# Minibinder interactions with a NUDIX hydrolase

The target was a NUDIX family hydrolase from the Microgenomates group.

Target sequence: MDKYQKVAVHAYIKSDDGKFLVTKRSPINDFLPNFFDIPGGTVEFGEDPKEALKREIFEETGLEVKIERPIYIYSEVQKEERHQIWIIYECEFKGGEIKLNPEEHNEYKWVDSKEAQKLPKIIFLEELLKYFNELQSK

Starting binder sequence: QEEEEEEEYFSEEEVRQLLQQAQRAMQRMDEDDELFQQFNQLAFDLVKNPNSPDAKIIIDQIKKLLEIEEERR

Co-folded model of the target and the binder:
């Protein structure tokens, strides 16, 4: 049985007012349609993680952002063969018009943590928000 | 005659936790698994209209699928 790791990078893109960008998965998506996630995707073989993140952000939103630092790592084993690793980077929104790829995402929102808690969301984003809450409660 | 008003609602937190469990189950199986497809459809239906009269039925179906998936592990 071939077991392997796969790495994805995602962007916690902050605006000046303390909100962050979420995108809603298209209703025609094969996986969790209408759930919210944050921009990102797979790091290709040989690709630098920050370059992968810039590429994915631009492809999905049309934005160019300042990538600050990694802030969270989440992982799980899928199908007993794929060790999926997500690396979340904090990013700074510098303006610009968001232009989504409607095949992937058909809506976006700027949300704070309370608003985000109520949204149906991808698991790693759910875990990220739990992590933020734990930091605040300490 | 007043039985229909009790134990029919679910908190937002319970629904969110259930959807999280469904997501984790889906990630443990192939996308062409019938169970994967059922989880995906039920999650979509629940998210689309979480306050519908059908929400309890959908929730119960997700819970049943989670039991089936756990037994397969």
């Amino acid at each position: 049985m071939d077991k392997y790791q796969k790495v994805a990078v995602h962007a916690y893109i902050k605006s000046d007012d303390g909100k962050f960008l979420v995108t809603k998965r298209s209703p025609i998506n094969d996986f969790l349609p209408n759930f919210f996630d944050i921009p990102g995707g797979t790091v290709e073989f040989g690709e630098d993680p920050k370059e992968a993140l810039k590429r994915e952000i631009f492809e999905e939103t049309g934005l160019e952002v300042k990538i600050e630092r990694p802030i969270y790592i989440y992982s799980e084993v899928q199908k007993e063969e794929r060790h999926q690793i997500w690396i979340i980077y904090e990013c700074e929104f510098k303006g610009g018009e968001i232009k989504l790829n409607p095949e992937e995402h058909n809506e976006y929102k700027w949300v704070d943590s309370k608003e985000a808690q109520k949204l149906p969301k991808i698991i790693f984003l759910e875990e990220l928000l739990k992590y933020f809450n734990e930091l605040q409660s300490k | 005659q007043e039985e229909e008003e009790e134990e029919e609602y679910f908190s937002e937190e319970e629904v969110r936790q259930l959807l999280q469990q469904a997501q984790r189950a889906m990630q443990r199986m192939d996308e062409d698994d019938e169970l994967f497809q059922q989880f995906n459809q039920l999650a979509f239906d629940l998210v689309k209209n979480p306050n519908s009269p059908d929400a309890k039925i959908i929730i119960d179906q997700i819970k049943k699928l989670l039991e089936i998936e756990e037994e397969r592990r």

All structures and binding effects were computed, and none was tested experimentally.

## The first helix and its neighbors

The predicted effect of the binder mutations L19M+F44M was weaker binding than that of the starting design, our initial reference. Binder L19 had rested against target F35, and binder F44 against target P33 and N34. With both replaced by flexible methionines, no reliable binding arrangement emerged, and neither mutation could be blamed alone.

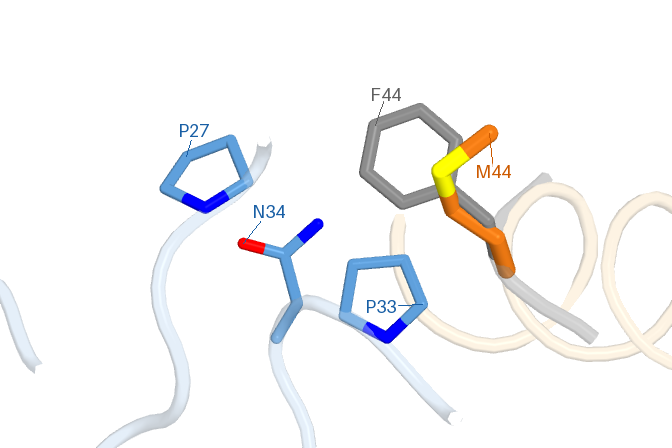
F44M beside target P27, P33 and N34, with the old side chain in gray, the new in orange and target residues in blue. In every panel, a dashed line is a polar contact in that particular model; the text goes by what most predictions agree on, which may be fewer bonds.

For R16L, predicted binding was stronger than that of the reference. In the first helix, binder R16 had touched target E126 but also held its positive charge near target K121. Leucine lay against target K118 and P120 instead, plausibly trading repulsion for a nonpolar contact. Although binder R24 lost its salt bridge to target E76, this variant became the reference.

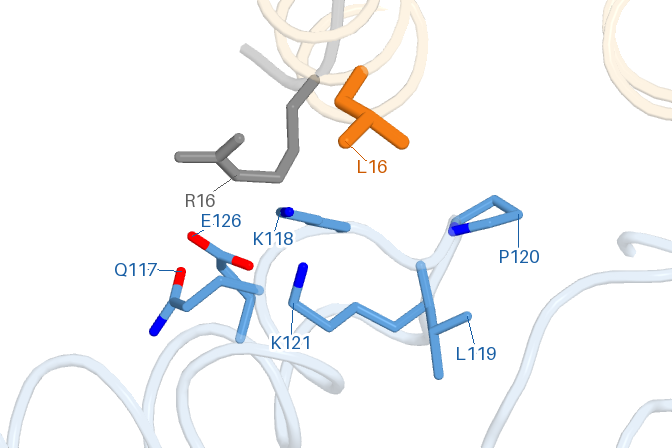
R16L with target Q117 through K121 and E126.

R24F was classified as reducing predicted affinity. Binder R24 had packed against target I123 and formed a salt bridge with target E127, despite the nearby positive charge of target K130. Phenylalanine kept only the I123 contact, suggesting that the charge pairing was worth more than relief from that repulsion.

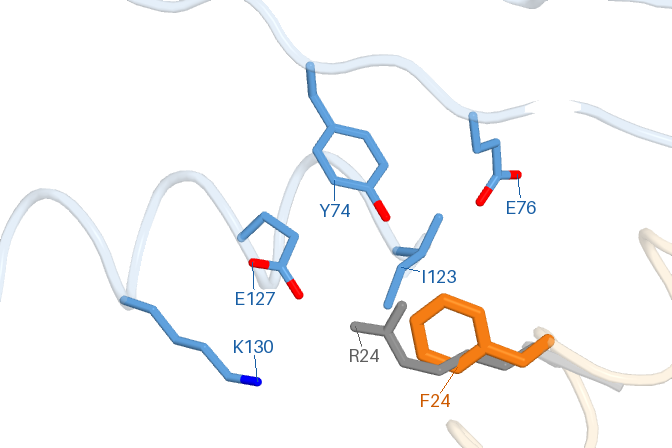
R24F with target Y74, E76, I123, E127 and K130.

With R24V+R28D, modeled affinity decreased relative to the reference. The short valine made no lasting contact, giving up both target I123 and E127. Binder R28 had only grazed target K79; aspartate hydrogen-bonded to that residue's backbone, while binder Q27 lost its own backbone bond there. Losing R24 again was a plausible cause, though the pair left it uncertain.

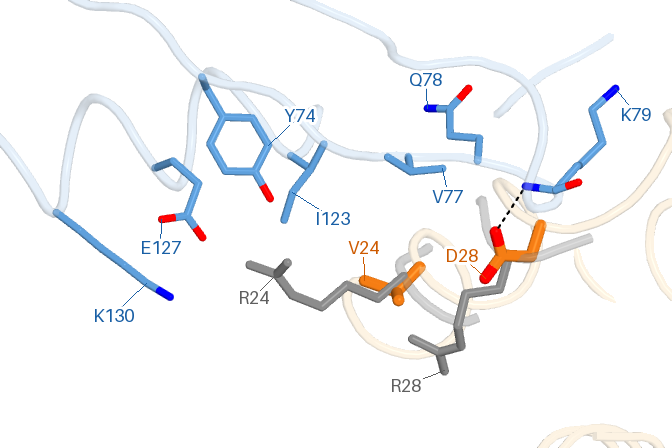
R24V+R28D with target Y74, V77, Q78, K79, I123, E127 and K130.

When E12Y+F36L was applied, predicted binding went down. Binder E12 had scarcely reached target K118, whereas tyrosine packed against it and hydrogen-bonded to its backbone. In the second helix, leucine preserved binder F36's contact with target F31. The smaller side chain may have covered that ring less well, and binder Q27's backbone bond to target K79 disappeared, but the contacts gave no clear explanation.

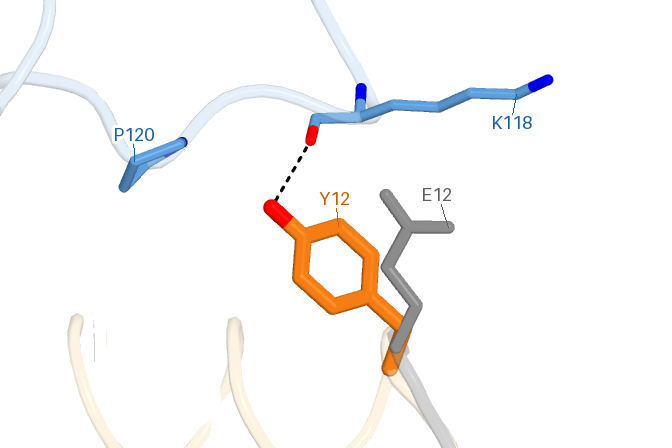
E12Y with target K118 and P120.

The predicted effect of Q23E+R24A was much weaker binding, with no dependable model of the complex. Binder Q23 had nestled among target L32, I122 and I123, hydrogen-bonding to the backbone of target K121 and I123. Glutamate lacks the amide's hydrogen-bond donor and would put a charge among nonpolar groups, while alanine could not keep binder R24's salt bridge. Either could have been costly.

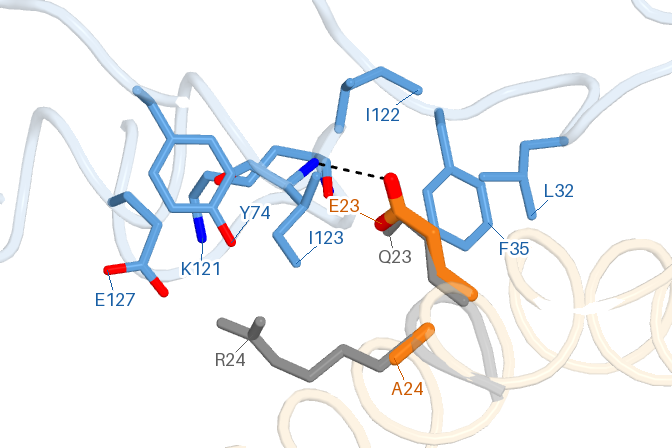
Q23E+R24A with target L32, F35, Y74, K121, I122, I123 and E127.

For Q27K+F36Y, computed binding was far weaker than that of the reference. Binder Q27 had hydrogen-bonded to target E76 and Q78 and, backbone to backbone, to K79. Lysine changed its length and charge, while tyrosine added a hydroxyl to the binder ring that had met target F31. The variant's placement was too uncertain to show which mattered.

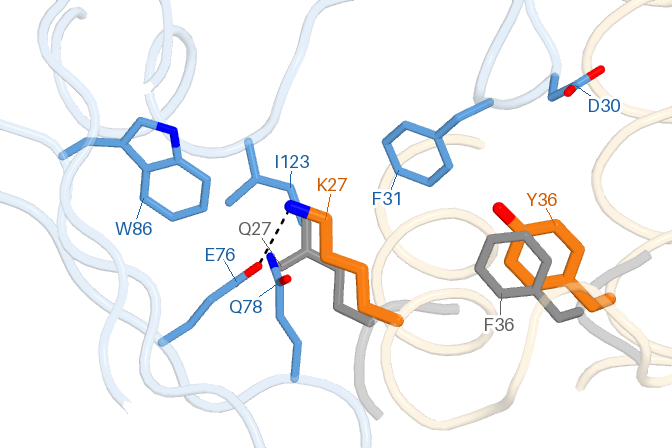
Q27K+F36Y with target D30, F31, E76, Q78, W86 and I123.

R28N+A43D fell into the affinity-reducing class in the predictions. Asparagine turned binder R28's glancing contact with target K79 into a hydrogen bond to its backbone, and binder Q27's backbone bond there was again lost. In the second helix, binder A43 had sat against target F35, while aspartate bonded to target N34 instead. A charge beside that aromatic ring may have cost more than the new bonds returned.

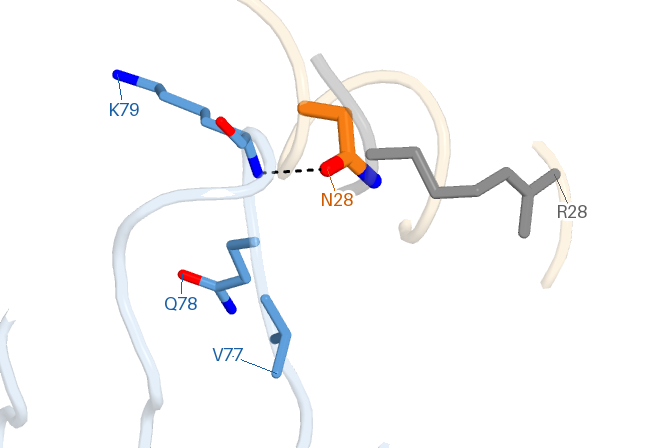
R28N with target V77, Q78 and K79.

## The connecting loop and the contacts on either side

With E31R+K48A, predicted affinity increased relative to the reference. In the loop after the first helix, binder E31 had made no persistent contact. Arginine formed a salt bridge with target D30 and lay against target F31, a sensible match between a long, positive side chain and an acid beside a ring. Alanine removed binder K48's faint contact with target N34, and binder R24 regained its bridge to target E76. The new arginine offered the readiest explanation, though it was not tested alone, and both mutations were carried forward.

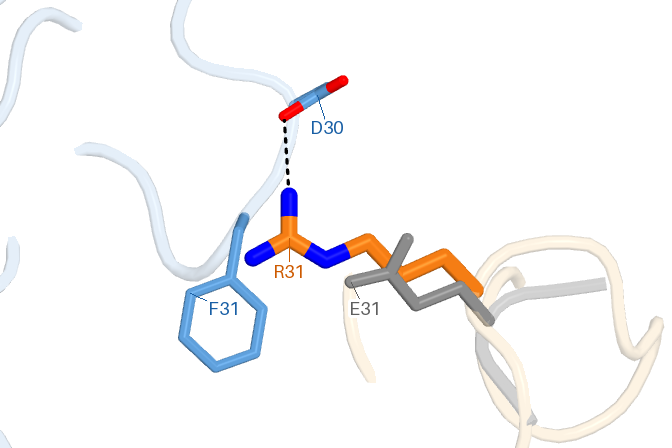
E31R with target D30 and F31.

When L19P+F44I was applied, modeled binding dropped sharply and no trustworthy arrangement remained. Binder L19 had contacted target F35, and binder F44 had contacted target P27 and P33. Proline lacks the backbone hydrogen needed within a helix, so it may have distorted the first helix. The isoleucine's share could not be separated.

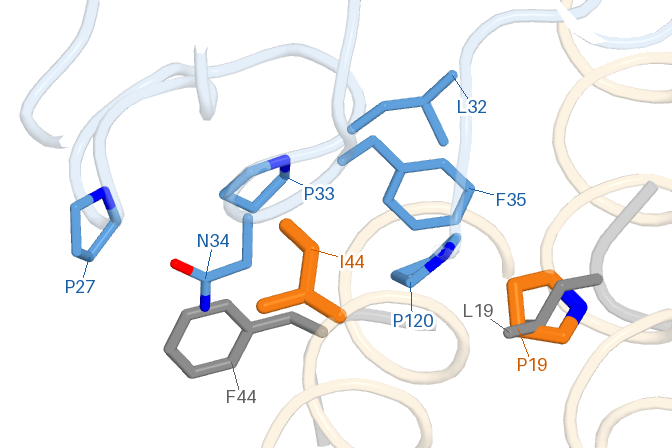
L19P+F44I laid onto the earlier design's pose, with target P27, L32, P33, N34, F35 and P120.

The predicted effect of M29L was neither stronger nor weaker binding. Methionine and leucine at this binder loop position both merely brushed target K79, so there was apparently little to gain or lose. The reference kept M29.

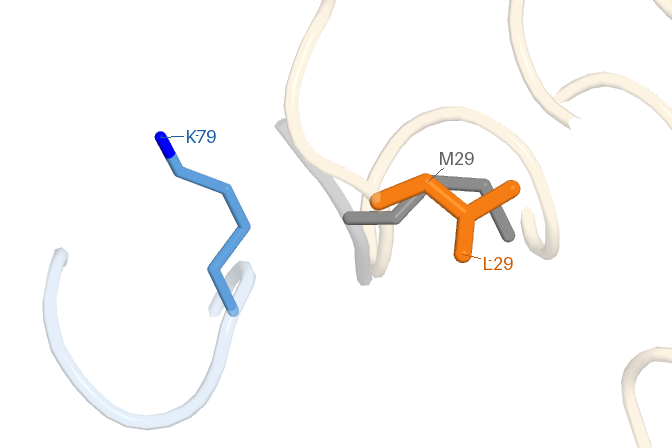
M29L with target K79.

For R31Y+F36V, expected binding was much weaker than that of the reference, and the binder could not be placed with confidence. Binder R31 and F36 had both leaned on target F31. Tyrosine could not reproduce the salt bridge to target D30, and valine offered less surface than phenylalanine, so the pair may have undermined this patch from both sides.

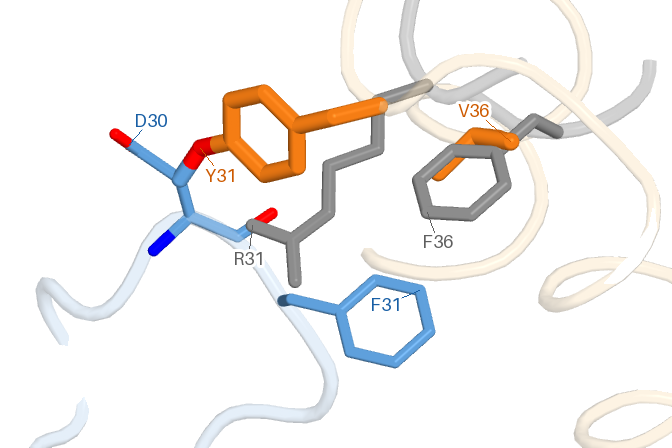
R31Y+F36V with target D30 and F31.

L19I+R31Y was classified as strongly reducing predicted affinity, again without a credible bound structure. The charge pairing with target D30 was removed as before. Isoleucine, which branches closer to the backbone than leucine, may also have fitted poorly against target F35. The shared tyrosine was a suspect in both variants, but it was never isolated.

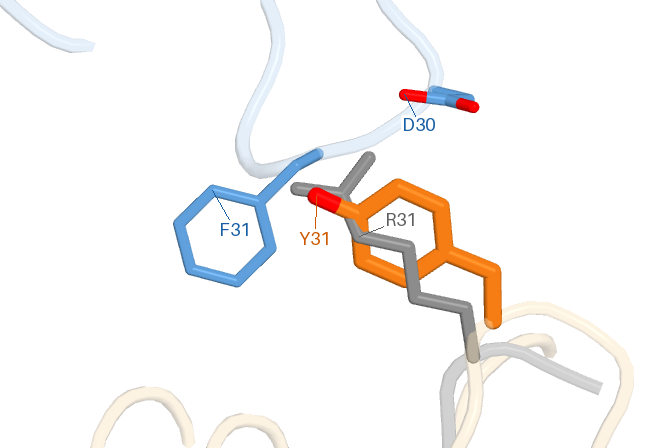
R31Y with target D30 and F31.

## The second helix and surrounding positions

With V47I+S52T, computed affinity increased relative to the reference. Binder V47 had packed against target N34, F35 and P120, and isoleucine kept the same partners, perhaps filling the space better with its extra carbon. Neither serine nor threonine at binder loop position 52 engaged the target consistently. That pointed toward the isoleucine without proving it, and both mutations entered the reference.

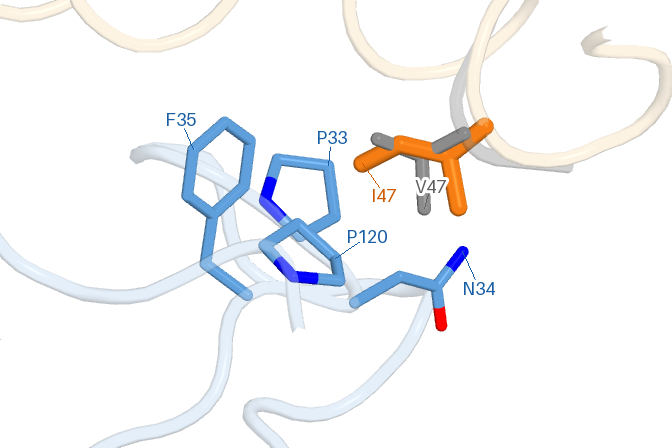
V47I with target P33, N34, F35 and P120.

When Q27A+F44G was applied, predicted binding went up. Alanine gave up binder Q27's packing and hydrogen bond with target Q78 but made a backbone-to-backbone bond with target K79. Glycine gave up binder F44's contacts with target P27 and P33, and its backbone bonded to target N34. Elsewhere, binder N40 gained contact with target F31, while binder M26 lost it and binder R24 lost a hydrogen bond to target Y74. Smaller side chains may have let the backbone settle closer, though the credit could not be divided. This variant became the reference.

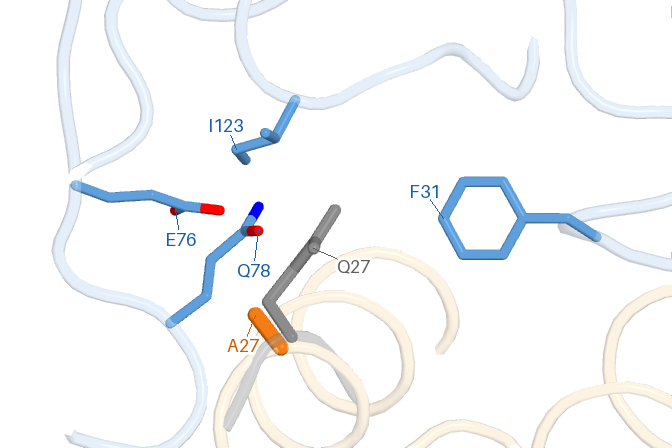
Q27A with target F31, E76, Q78 and I123.

The computed effect of D54A was essentially unchanged binding. This position in the binder's third helix had no sustained target contact with either side chain, which probably explained its indifference. The mutation was not kept.

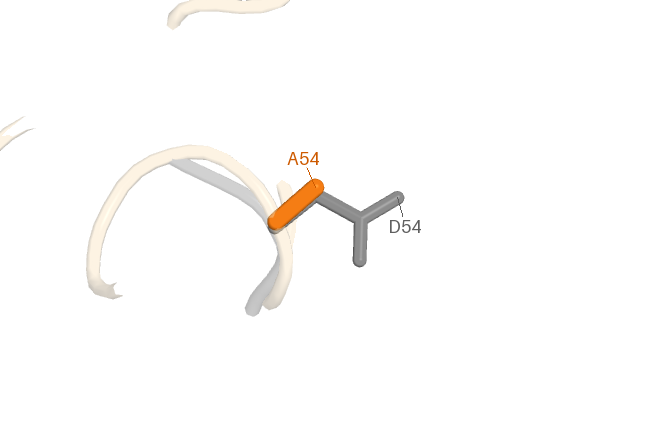
D54A, with no target residue close enough to be drawn.

For A43G+E71A, modeled binding was on par with that of the reference, which stayed in place. Glycine loosened binder A43's contact with target F35, while binder Q20 gained packing against target I123, possibly in compensation. Binder position 71, in the third helix, had no regular contact before or after.

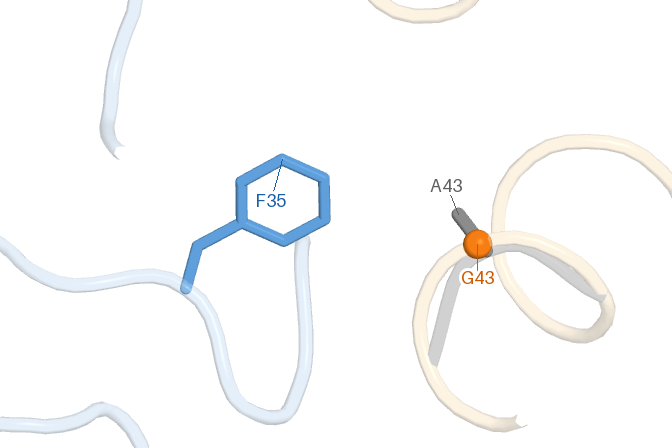
A43G with target F35.

I47W was classified as greatly reducing predicted affinity. Tryptophan still touched target N34 and P120 and reached target L119, but it lost isoleucine's contact with target F35. A site that had accommodated valine and isoleucine apparently could not seat this large, rigid ring as well.

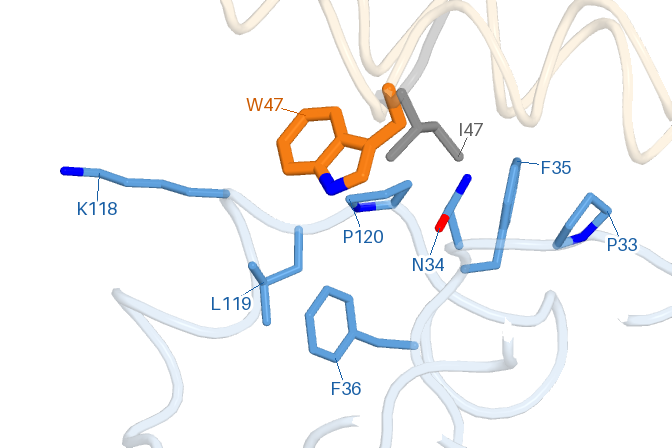
I47W with target P33 through F36 and K118 through P120.

## The interface as a whole

The best design carried R16L+Q27A+E31R+F44G+V47I+K48A+S52T. It was predicted to bind far better than the starting design, with a confidently modeled interface.

Final binder sequence: QEEEEEEEYFSEEEVLQLLQQAQRAMARMDRDDELFQQFNQLAGDLIANPNTPDAKIIIDQIKKLLEIEEERR

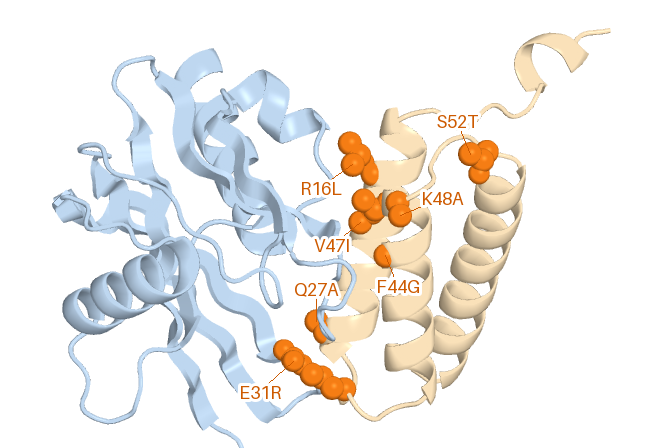
The final complex, with the target in pale blue, the binder in pale orange and the side chains that differ from the start as orange spheres.

The predictions favored moderately sized nonpolar side chains around target F35 and P120: binder L16, L19 and I47, with a small residue at 43. They favored binder F36 and R31 against target F31, although R31's salt bridge to target D30 was absent from the final model. Small residues at binder positions 27 and 44, introduced together, went with backbone bonds to target K79 and N34.

Among polar contacts, the favored designs kept binder Q23's neutral amide against the backbone of target K121 and I123, and binder R24's positive charge against target E127. Binder Q20 and N40 also bonded to the target backbone, and binder D30 paired with target K79, but these were never varied.

The predictions argued against arginine at binder position 16, removing the charge at 24 and a bulky ring at 47. Less certainly, because the evidence came from paired mutations, they discouraged acids at binder positions 23 and 43, tyrosine at 31 and replacing L19 or F36.